Researcher: The target is a bacterial zinc ribbon domain-containing protein, and the binder is a nanobody.

Target sequence: MNDPLDHGDPDEPDDAADEEFEPLGPEEEEDVRADLEDLGGMRRVFHAQGVKGVVISCPDCGENHYYEWELLKDNLEHMLQTGEPRMHEPAFEVREDEYIQWDYGKGYIDALADTGLEPDNRVEVTRCPWCETPCEDFFQFCPRCGRALAAIRIYKELIDRGLDEREVRALLVRAGFEPF

Starting nanobody: QVQLVESGGGSVQAGGSLRLSCVASGDTFSIYAMGWFRQAPGKEREGVAALSTGNGRTYYADSVKGRFTVSLDNAKNTVYLQMNSLKPEDTALYYCAAKFGRLFFRFVEGDFNYWGQGTQVTVSA

Folding the sequences together gives this model.
Amino acid sequence: MNDPLDHGDPDEPDDAADEEFEPLGPEEEEDVRADLEDLGGMRRVFHAQGVKGVVISCPDCGENHYYEWELLKDNLEHMLQTGEPRMHEPAFEVREDEYIQWDYGKGYIDALADTGLEPDNRVEVTRCPWCETPCEDFFQFCPRCGRALAAIRIYKELIDRGLDEREVRALLVRAGFEPF
Amino acid sequence: QVQLVESGGGSVQAGGSLRLSCVASGDTFSIYAMGWFRQAPGKEREGVAALSTGNGRTYYADSVKGRFTVSLDNAKNTVYLQMNSLKPEDTALYYCAAKFGRLFFRFVEGDFNYWGQGTQVTVSA
């Protein structure tokens, strides 16, 4: 046994060994810039509604990671500059209902852009198709889970126009909506 | 919760072609990217080619650019790797992999969450 324990030197900064990250390749850089644009789009839609940021499930540690809007923006910008993915940073004092899943938020802004639909409460939606929470006809999103009710309104509209259900569901999934 | 099944491996002479397929099943809603890695004997597993399911962006290792093409059939949840002008150094066990969860994507082994069992590609001189 030849491994003496080395406690950090109190007189020097405790610099954990930094892994040098290779810079992003061009395609990776474009991908991160697209994520930054999407993050900005989601913030513009959801911030005024009390949403503080996004939640991302982490398969490596099995936990959800909650990112406030500016923290995630800073981490993505850091990745652009250094190649370092700052994925595992804890949020402070999380209220889960103040965060949306990234794919939900992305799907919402993509569906608005792809369909050109303005919010229209005339399509009857009485329950959230994901969590079954009662909904009013003027709700833009579920008051419990935060998912965009436009998804079910778009679904019903396209079905009423005679489109195939599998094609409509594929469209909504490609736009980032969670299946219902 | 996602299963990946590869097919299309085999033996071929140098200069030949093969097409690998990988079918994803299960909860494929959350797959952000699909791609191919390979491991030659005595070497570390390396990225070959990948494709984002959202924006269709493709990624290639420098050693395969111009020879290999990755593509996706969304309707079948199937990613393909077309391998042309094969060389003996392309001999490896080829794995299909999928990344769950968005953000911080790097085309490296540690970023992929789901893996197939691999299919052998052997290129003889």

What is the site like?

Modeller: It includes an acidic helix running through the target's Glu27, Asp31 and Asp35, beside nonpolar residues such as Ile56, Leu72, Met79 and Trp102. Numbering is sequential along each chain, not an antibody scheme. Every structure and binding verdict here is computed, not measured.

Researcher: Do Arg57Tyr and Asn113Trp leave the nanobody binding better or worse than the starting baseline?

Modeller: Far worse, by prediction, with no reliable pose. In CDR2, Arg57 lies against the target's Glu27 and forms a salt bridge with Glu30, which tyrosine cannot do. Tryptophan also adds bulk where CDR3's Asn113 grazes the target's Pro59 and Asp60.

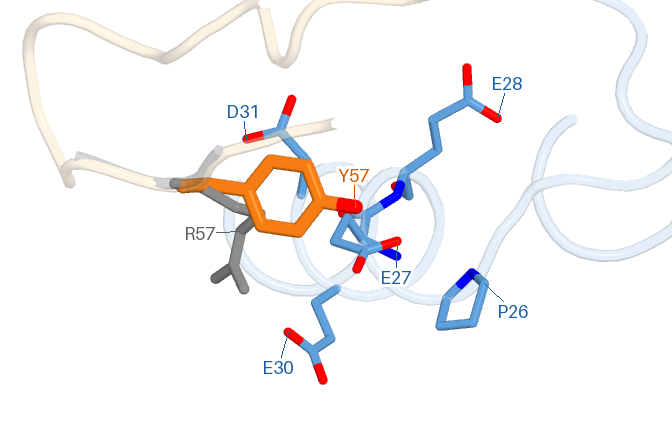
Arg57Tyr overlaid on the baseline pose near target Glu27 and Glu30, with the old side chain gray, the new orange and target residues blue. These views use one predicted model apiece and draw its polar contacts as dashes; some don't hold up in repeat predictions, and the text doesn't count them.

Researcher: How does predicted affinity change with Phe100Val and Arg102Pro?

Modeller: It falls sharply. These CDR3 positions rest on the target's Pro59 and Trp102, respectively. Both side chains shrink and proline constrains the backbone, but without a credible pose the cause is unclear.

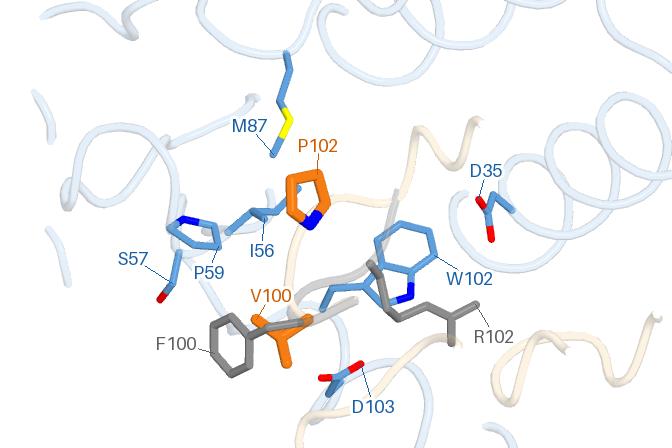
Phe100Val and Arg102Pro overlaid on the baseline pose near target Pro59 and Trp102.

Researcher: Would I regret ordering Phe29Tyr with Arg102Pro?

Modeller: Probably; predicted binding is much worse, and no placement is convincing. CDR1's Phe29 touches the target's Val173, a nonpolar contact that a hydroxyl might disturb. Proline is common to both recent designs, though never tested alone.

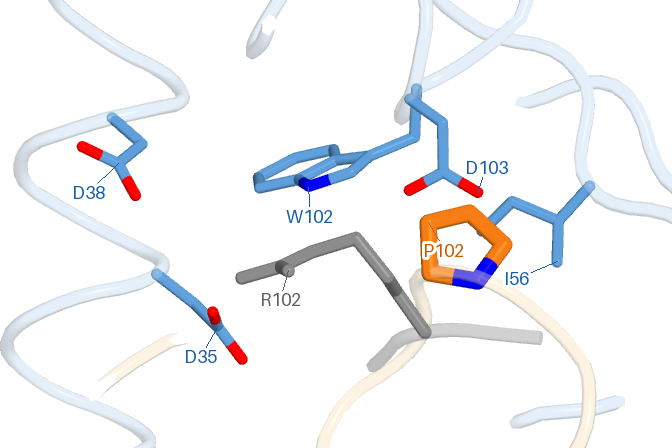
Arg102Pro overlaid on the baseline pose near target Trp102 and Asp103.

Researcher: Suppose Arg102Gln, Leu103Phe and Phe104Ile were present. Would it be a poorer binder?

Modeller: Yes, far poorer in the model, with no dependable pose. In CDR3, Leu103 nestles against the target's Asp35, Ile56, Leu72 and Trp102, while Phe104 covers a patch including Leu76, Met79 and Pro85. The replacements there stay hydrophobic, so shape may matter, though losing the neighbouring arginine could contribute.

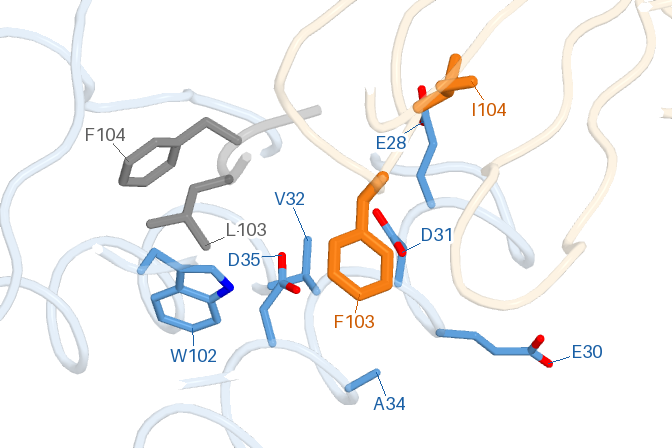
Leu103Phe and Phe104Ile overlaid on the baseline pose near target Asp31, Asp35 and Trp102.

Researcher: Would Phe29Tyr, Asn55His and Phe100Val be worth keeping?

Modeller: Yes, predicted binding improves greatly, and all three enter the baseline. CDR2's Asn55 hydrogen-bonds to the target's Asp31; histidine instead packs against Asp31 and Ala34 and reaches Asp35 with a hydrogen bond. The binder's Tyr59 now bonds to Asp31. Val100 keeps the contact with target Pro59, while Tyr29 leaves target Val173 and only brushes Asp103. Better engagement of the acidic helix is a plausible explanation, but no substitution is isolated.

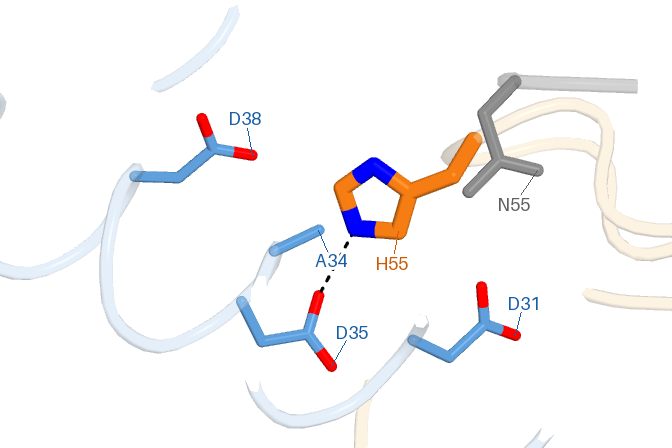
Asn55His beside target Asp31, Ala34 and Asp35.

Researcher: Is Arg57Phe with Tyr59His likely to gain or lose affinity?

Modeller: Likely to lose a great deal; the model cannot place it confidently. Arg57 now pairs with both Glu30 and Asp31 on the target, and phenylalanine removes that charge. Histidine may also fall short of Tyr59's packing on target Glu27 and Glu28.

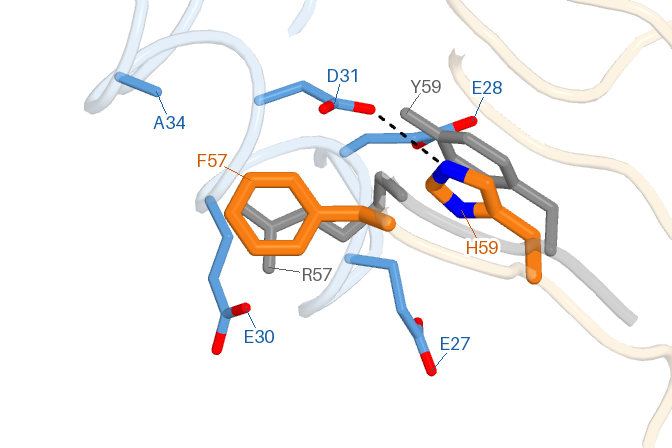
Arg57Phe and Tyr59His near target Glu27, Glu28, Glu30 and Asp31.

Researcher: Tell me whether Ser52Asn, Leu103Glu and Phe104Trp leave the nanobody holding the target more or less tightly than the baseline.

Modeller: Much less tightly, by prediction, with no trustworthy pose. CDR2's Ser52 hydrogen-bonds to target Asp31, and asparagine may fit less well. Glutamate brings negative charge to a largely nonpolar spot beside target Asp35, and tryptophan may crowd Phe104's patch.

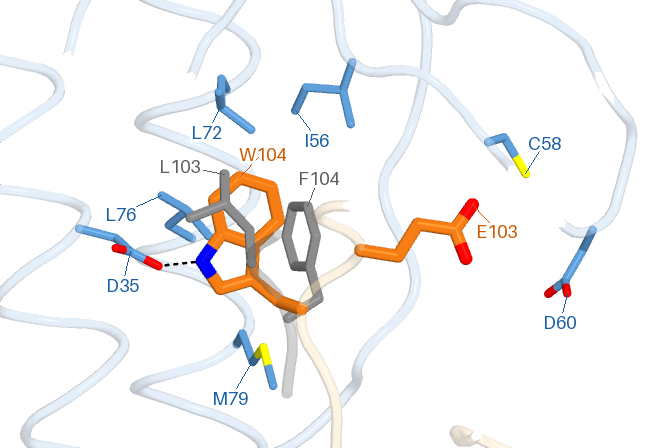
Leu103Glu and Phe104Trp near target Asp35, Ile56, Leu72 and Met79.

Researcher: What happens to predicted affinity with Tyr59Phe and Arg102Pro?

Modeller: It rises, and both join the baseline. Phe59 gives up the hydrogen bond to target Asp31 but packs on Glu27, Glu28 and Asp31. Pro102 loses arginine's salt bridge to target Asp103 and sits against Ile56 and Trp102, which suit its nonpolar ring. The binder's Tyr32, in CDR1, now hydrogen-bonds to that aspartate, while CDR3's Arg106 loses its salt bridge to target Glu28. Proline featured in two poorly scoring designs earlier, so its effect may depend on the surrounding substitutions.

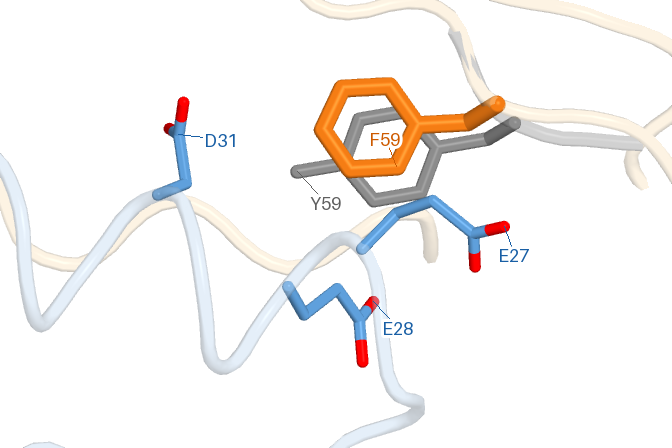
Tyr59Phe beside target Glu27, Glu28 and Asp31.

Researcher: Would I regret ordering Tyr32Leu, Pro102Ser and Arg106Gly?

Modeller: Probably; computed binding drops steeply and the pose becomes uncertain. Leucine cannot make Tyr32's bond to target Asp103, and serine offers less nonpolar surface than proline. Glycine removes the long Arg106 side chain lying across the target's Phe21, Leu24, Met79 and Pro85.

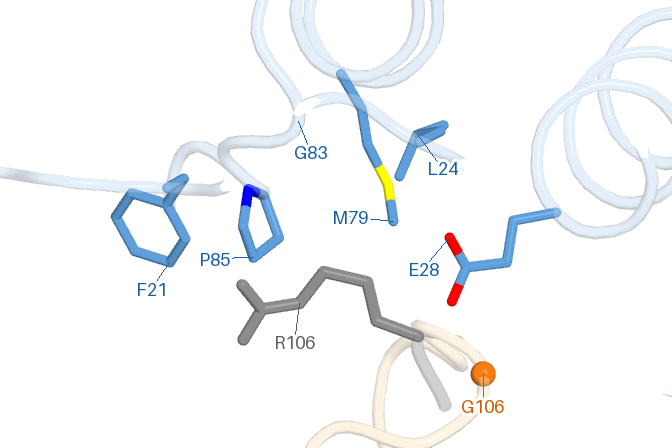
Arg106Gly overlaid on the baseline pose near target Phe21, Leu24, Met79 and Pro85.

Researcher: With Tyr29Asp, Arg57Asn and Pro102Asp, would it be a poorer binder?

Modeller: Yes, far poorer by prediction, and the pose shifts. Asn57 hydrogen-bonds to target Asp31 but loses the salt bridges. Asp102 has no lasting contact, and Asp29 merely skims target Asp103, which Tyr32 releases. Making the binder more negative probably suits this acidic surface badly.

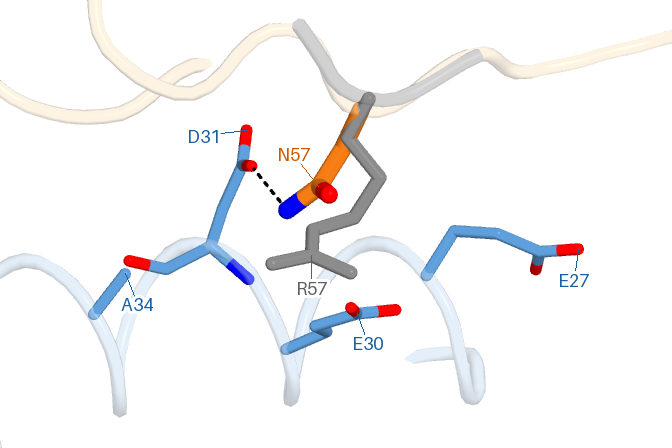
Arg57Asn beside target Glu27, Glu30 and Asp31.

Researcher: Would Tyr29Phe, Phe107Tyr and Phe112Ala be worth keeping?

Modeller: No, predicted binding declines sharply. In CDR3, position 107 keeps its backbone hydrogen bond to target Glu28 and adds packing there. Positions 29 and 112 have no steady contact before or after, although Ser52 loses its bond to target Asp31. The contacts explain little; perhaps Phe112 supports the loop from within.

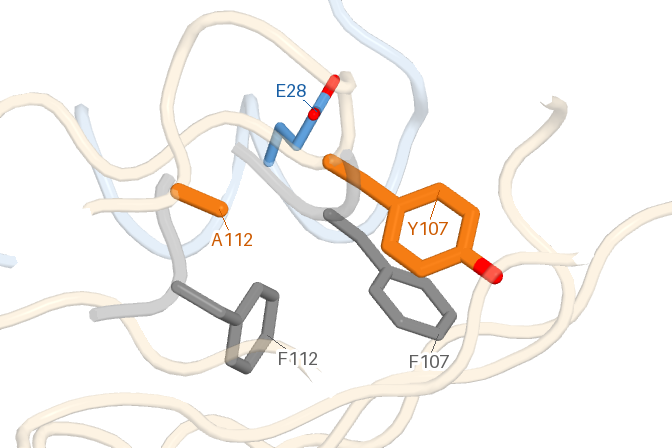
Phe107Tyr and Phe112Ala, with target Glu28.

Researcher: Is Tyr32Glu with Pro102Gly likely to gain or lose affinity?

Modeller: Likely to lose heavily. Glu32 replaces a hydrogen bond to target Asp103 with a like charge that probably repels it. Gly102 gains a backbone bond to target Ser57 but gives up proline's packing. Val100 also leaves target Pro59, and Phe104 moves off target Leu72 and Asn75.

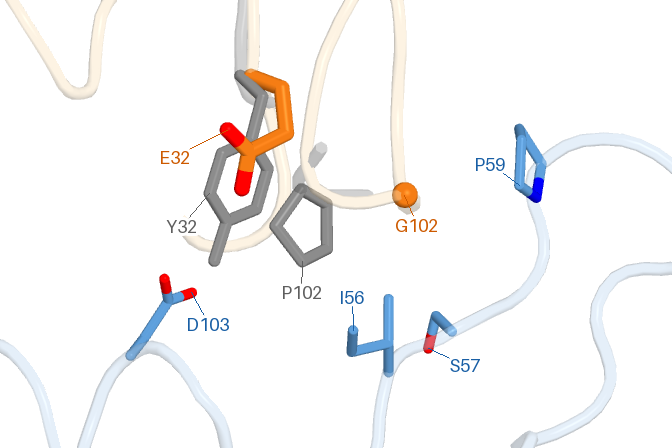
Tyr32Glu and Pro102Gly near target Ile56, Ser57 and Asp103, with the old binder overlaid on the new pose.

Researcher: With Arg57Glu and Phe104Ile, how does the nanobody's binding compare with the baseline's?

Modeller: It is far worse, as modelled, with no reliable placement. Glu57 would face the target's Glu30 and Asp31 with their own charge, and isoleucine probably covers less of the Leu72, Leu76 and Met79 patch than the aromatic ring.

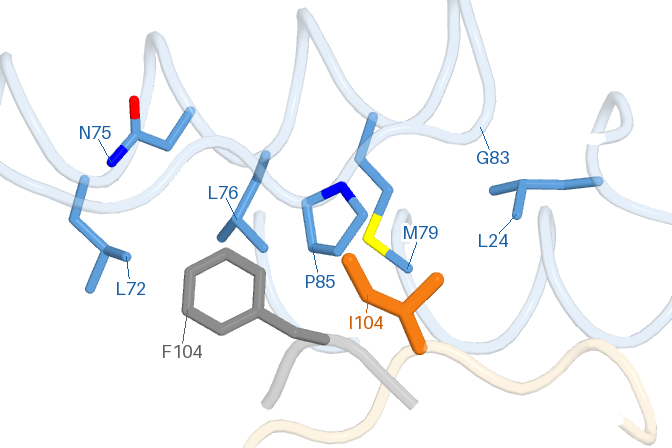
Phe104Ile overlaid on the baseline pose near target Leu72, Leu76 and Met79.

Researcher: How does predicted affinity respond to Tyr29Met and Phe105Tyr?

Modeller: It falls. Tyr29 has no steady partner, and methionine only grazes target Arg174. CDR3's position 105 lightly touches target Asp31 and Met79 with either ring, so the contacts do not explain the decline.

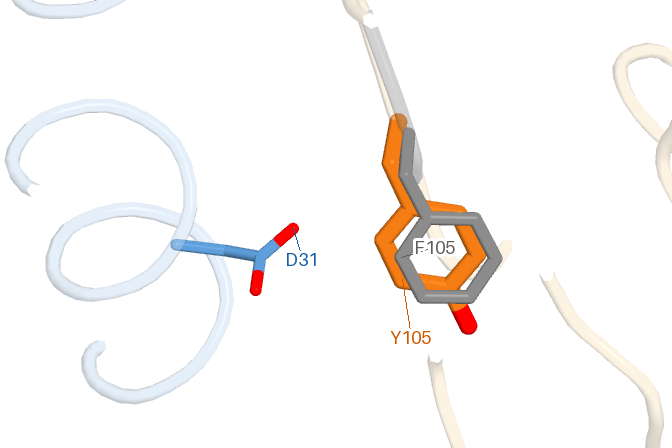
Phe105Tyr near target Asp31.

Researcher: Would I regret ordering His55Gly with Phe59Tyr?

Modeller: Probably; predicted binding is much weaker, without a convincing pose. Glycine removes histidine's packing on target Ala34 and its bond to Asp35. Tyr59, facing target Glu27 and Glu28, was accommodated in earlier baselines, so glycine is the likelier cause, though untested alone.

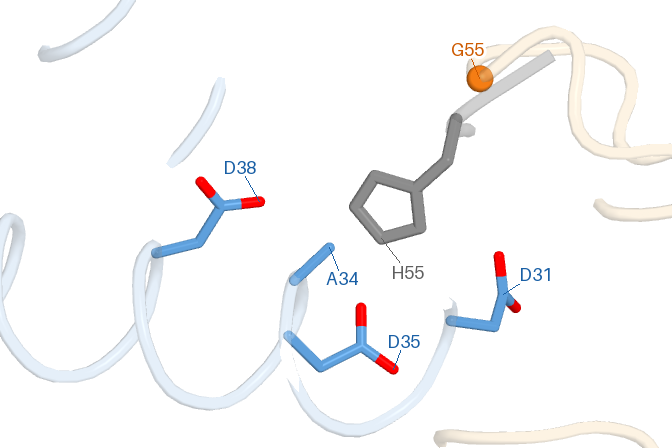
His55Gly overlaid on the baseline pose near target Ala34 and Asp35.

Researcher: With Arg57Tyr, Arg106Leu and Phe107Leu, would it be a poorer binder?

Modeller: Yes, far poorer in the prediction, with no settled pose. Tyr57 forfeits the salt bridges to target Glu30 and Asp31, and Leu106 has less reach across the target's Phe21 and Met79 patch. Leu107 could still bond to target Glu28 through its backbone, but may alter the loop.

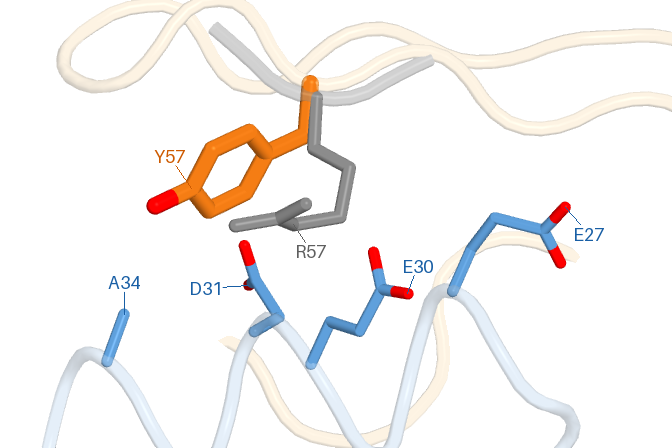
Arg57Tyr overlaid on the baseline pose near target Glu27, Glu30 and Asp31.

Researcher: Which design is best overall?

Modeller: The one carrying Phe29Tyr, Asn55His, Tyr59Phe, Phe100Val and Arg102Pro. It is predicted to bind far better than the start, with a confidently modelled interface.

Its sequence: QVQLVESGGGSVQAGGSLRLSCVASGDTYSIYAMGWFRQAPGKEREGVAALSTGHGRTFYADSVKGRFTVSLDNAKNTVYLQMNSLKPEDTALYYCAAKVGPLFFRFVEGDFNYWGQGTQVTVSA

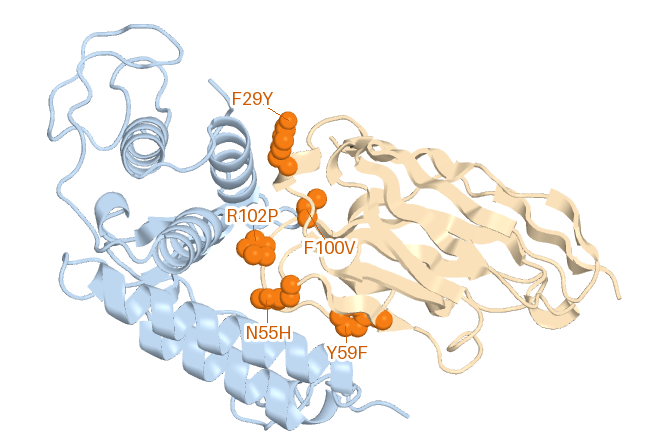
The final complex, with the target pale blue, the binder pale orange and side chains differing from the start as orange spheres.

Researcher: What does this target want from a binder?

Modeller: Along its acidic helix, the predictions favor positive charge and hydrogen-bond donors: the binder's Arg57 against Glu30 and Asp31, Ser52 against Asp31 and His55 against Asp35, with the Phe59 ring packed alongside. They also favor a donor like Tyr32 facing target Asp103.

On the nonpolar surface, they favor a closely fitted CDR3: compact Val100 and Pro102, aliphatic Leu103, aromatic Phe104 and the long Arg106, with Phe107's backbone bonding to target Glu28.

They disfavor adding acidic residues, replacing Arg57, resizing Leu103 or Phe104, and cutting contact residues down to glycine. Because substitutions always came in groups, these preferences are inferences, and each may depend on the rest of the design.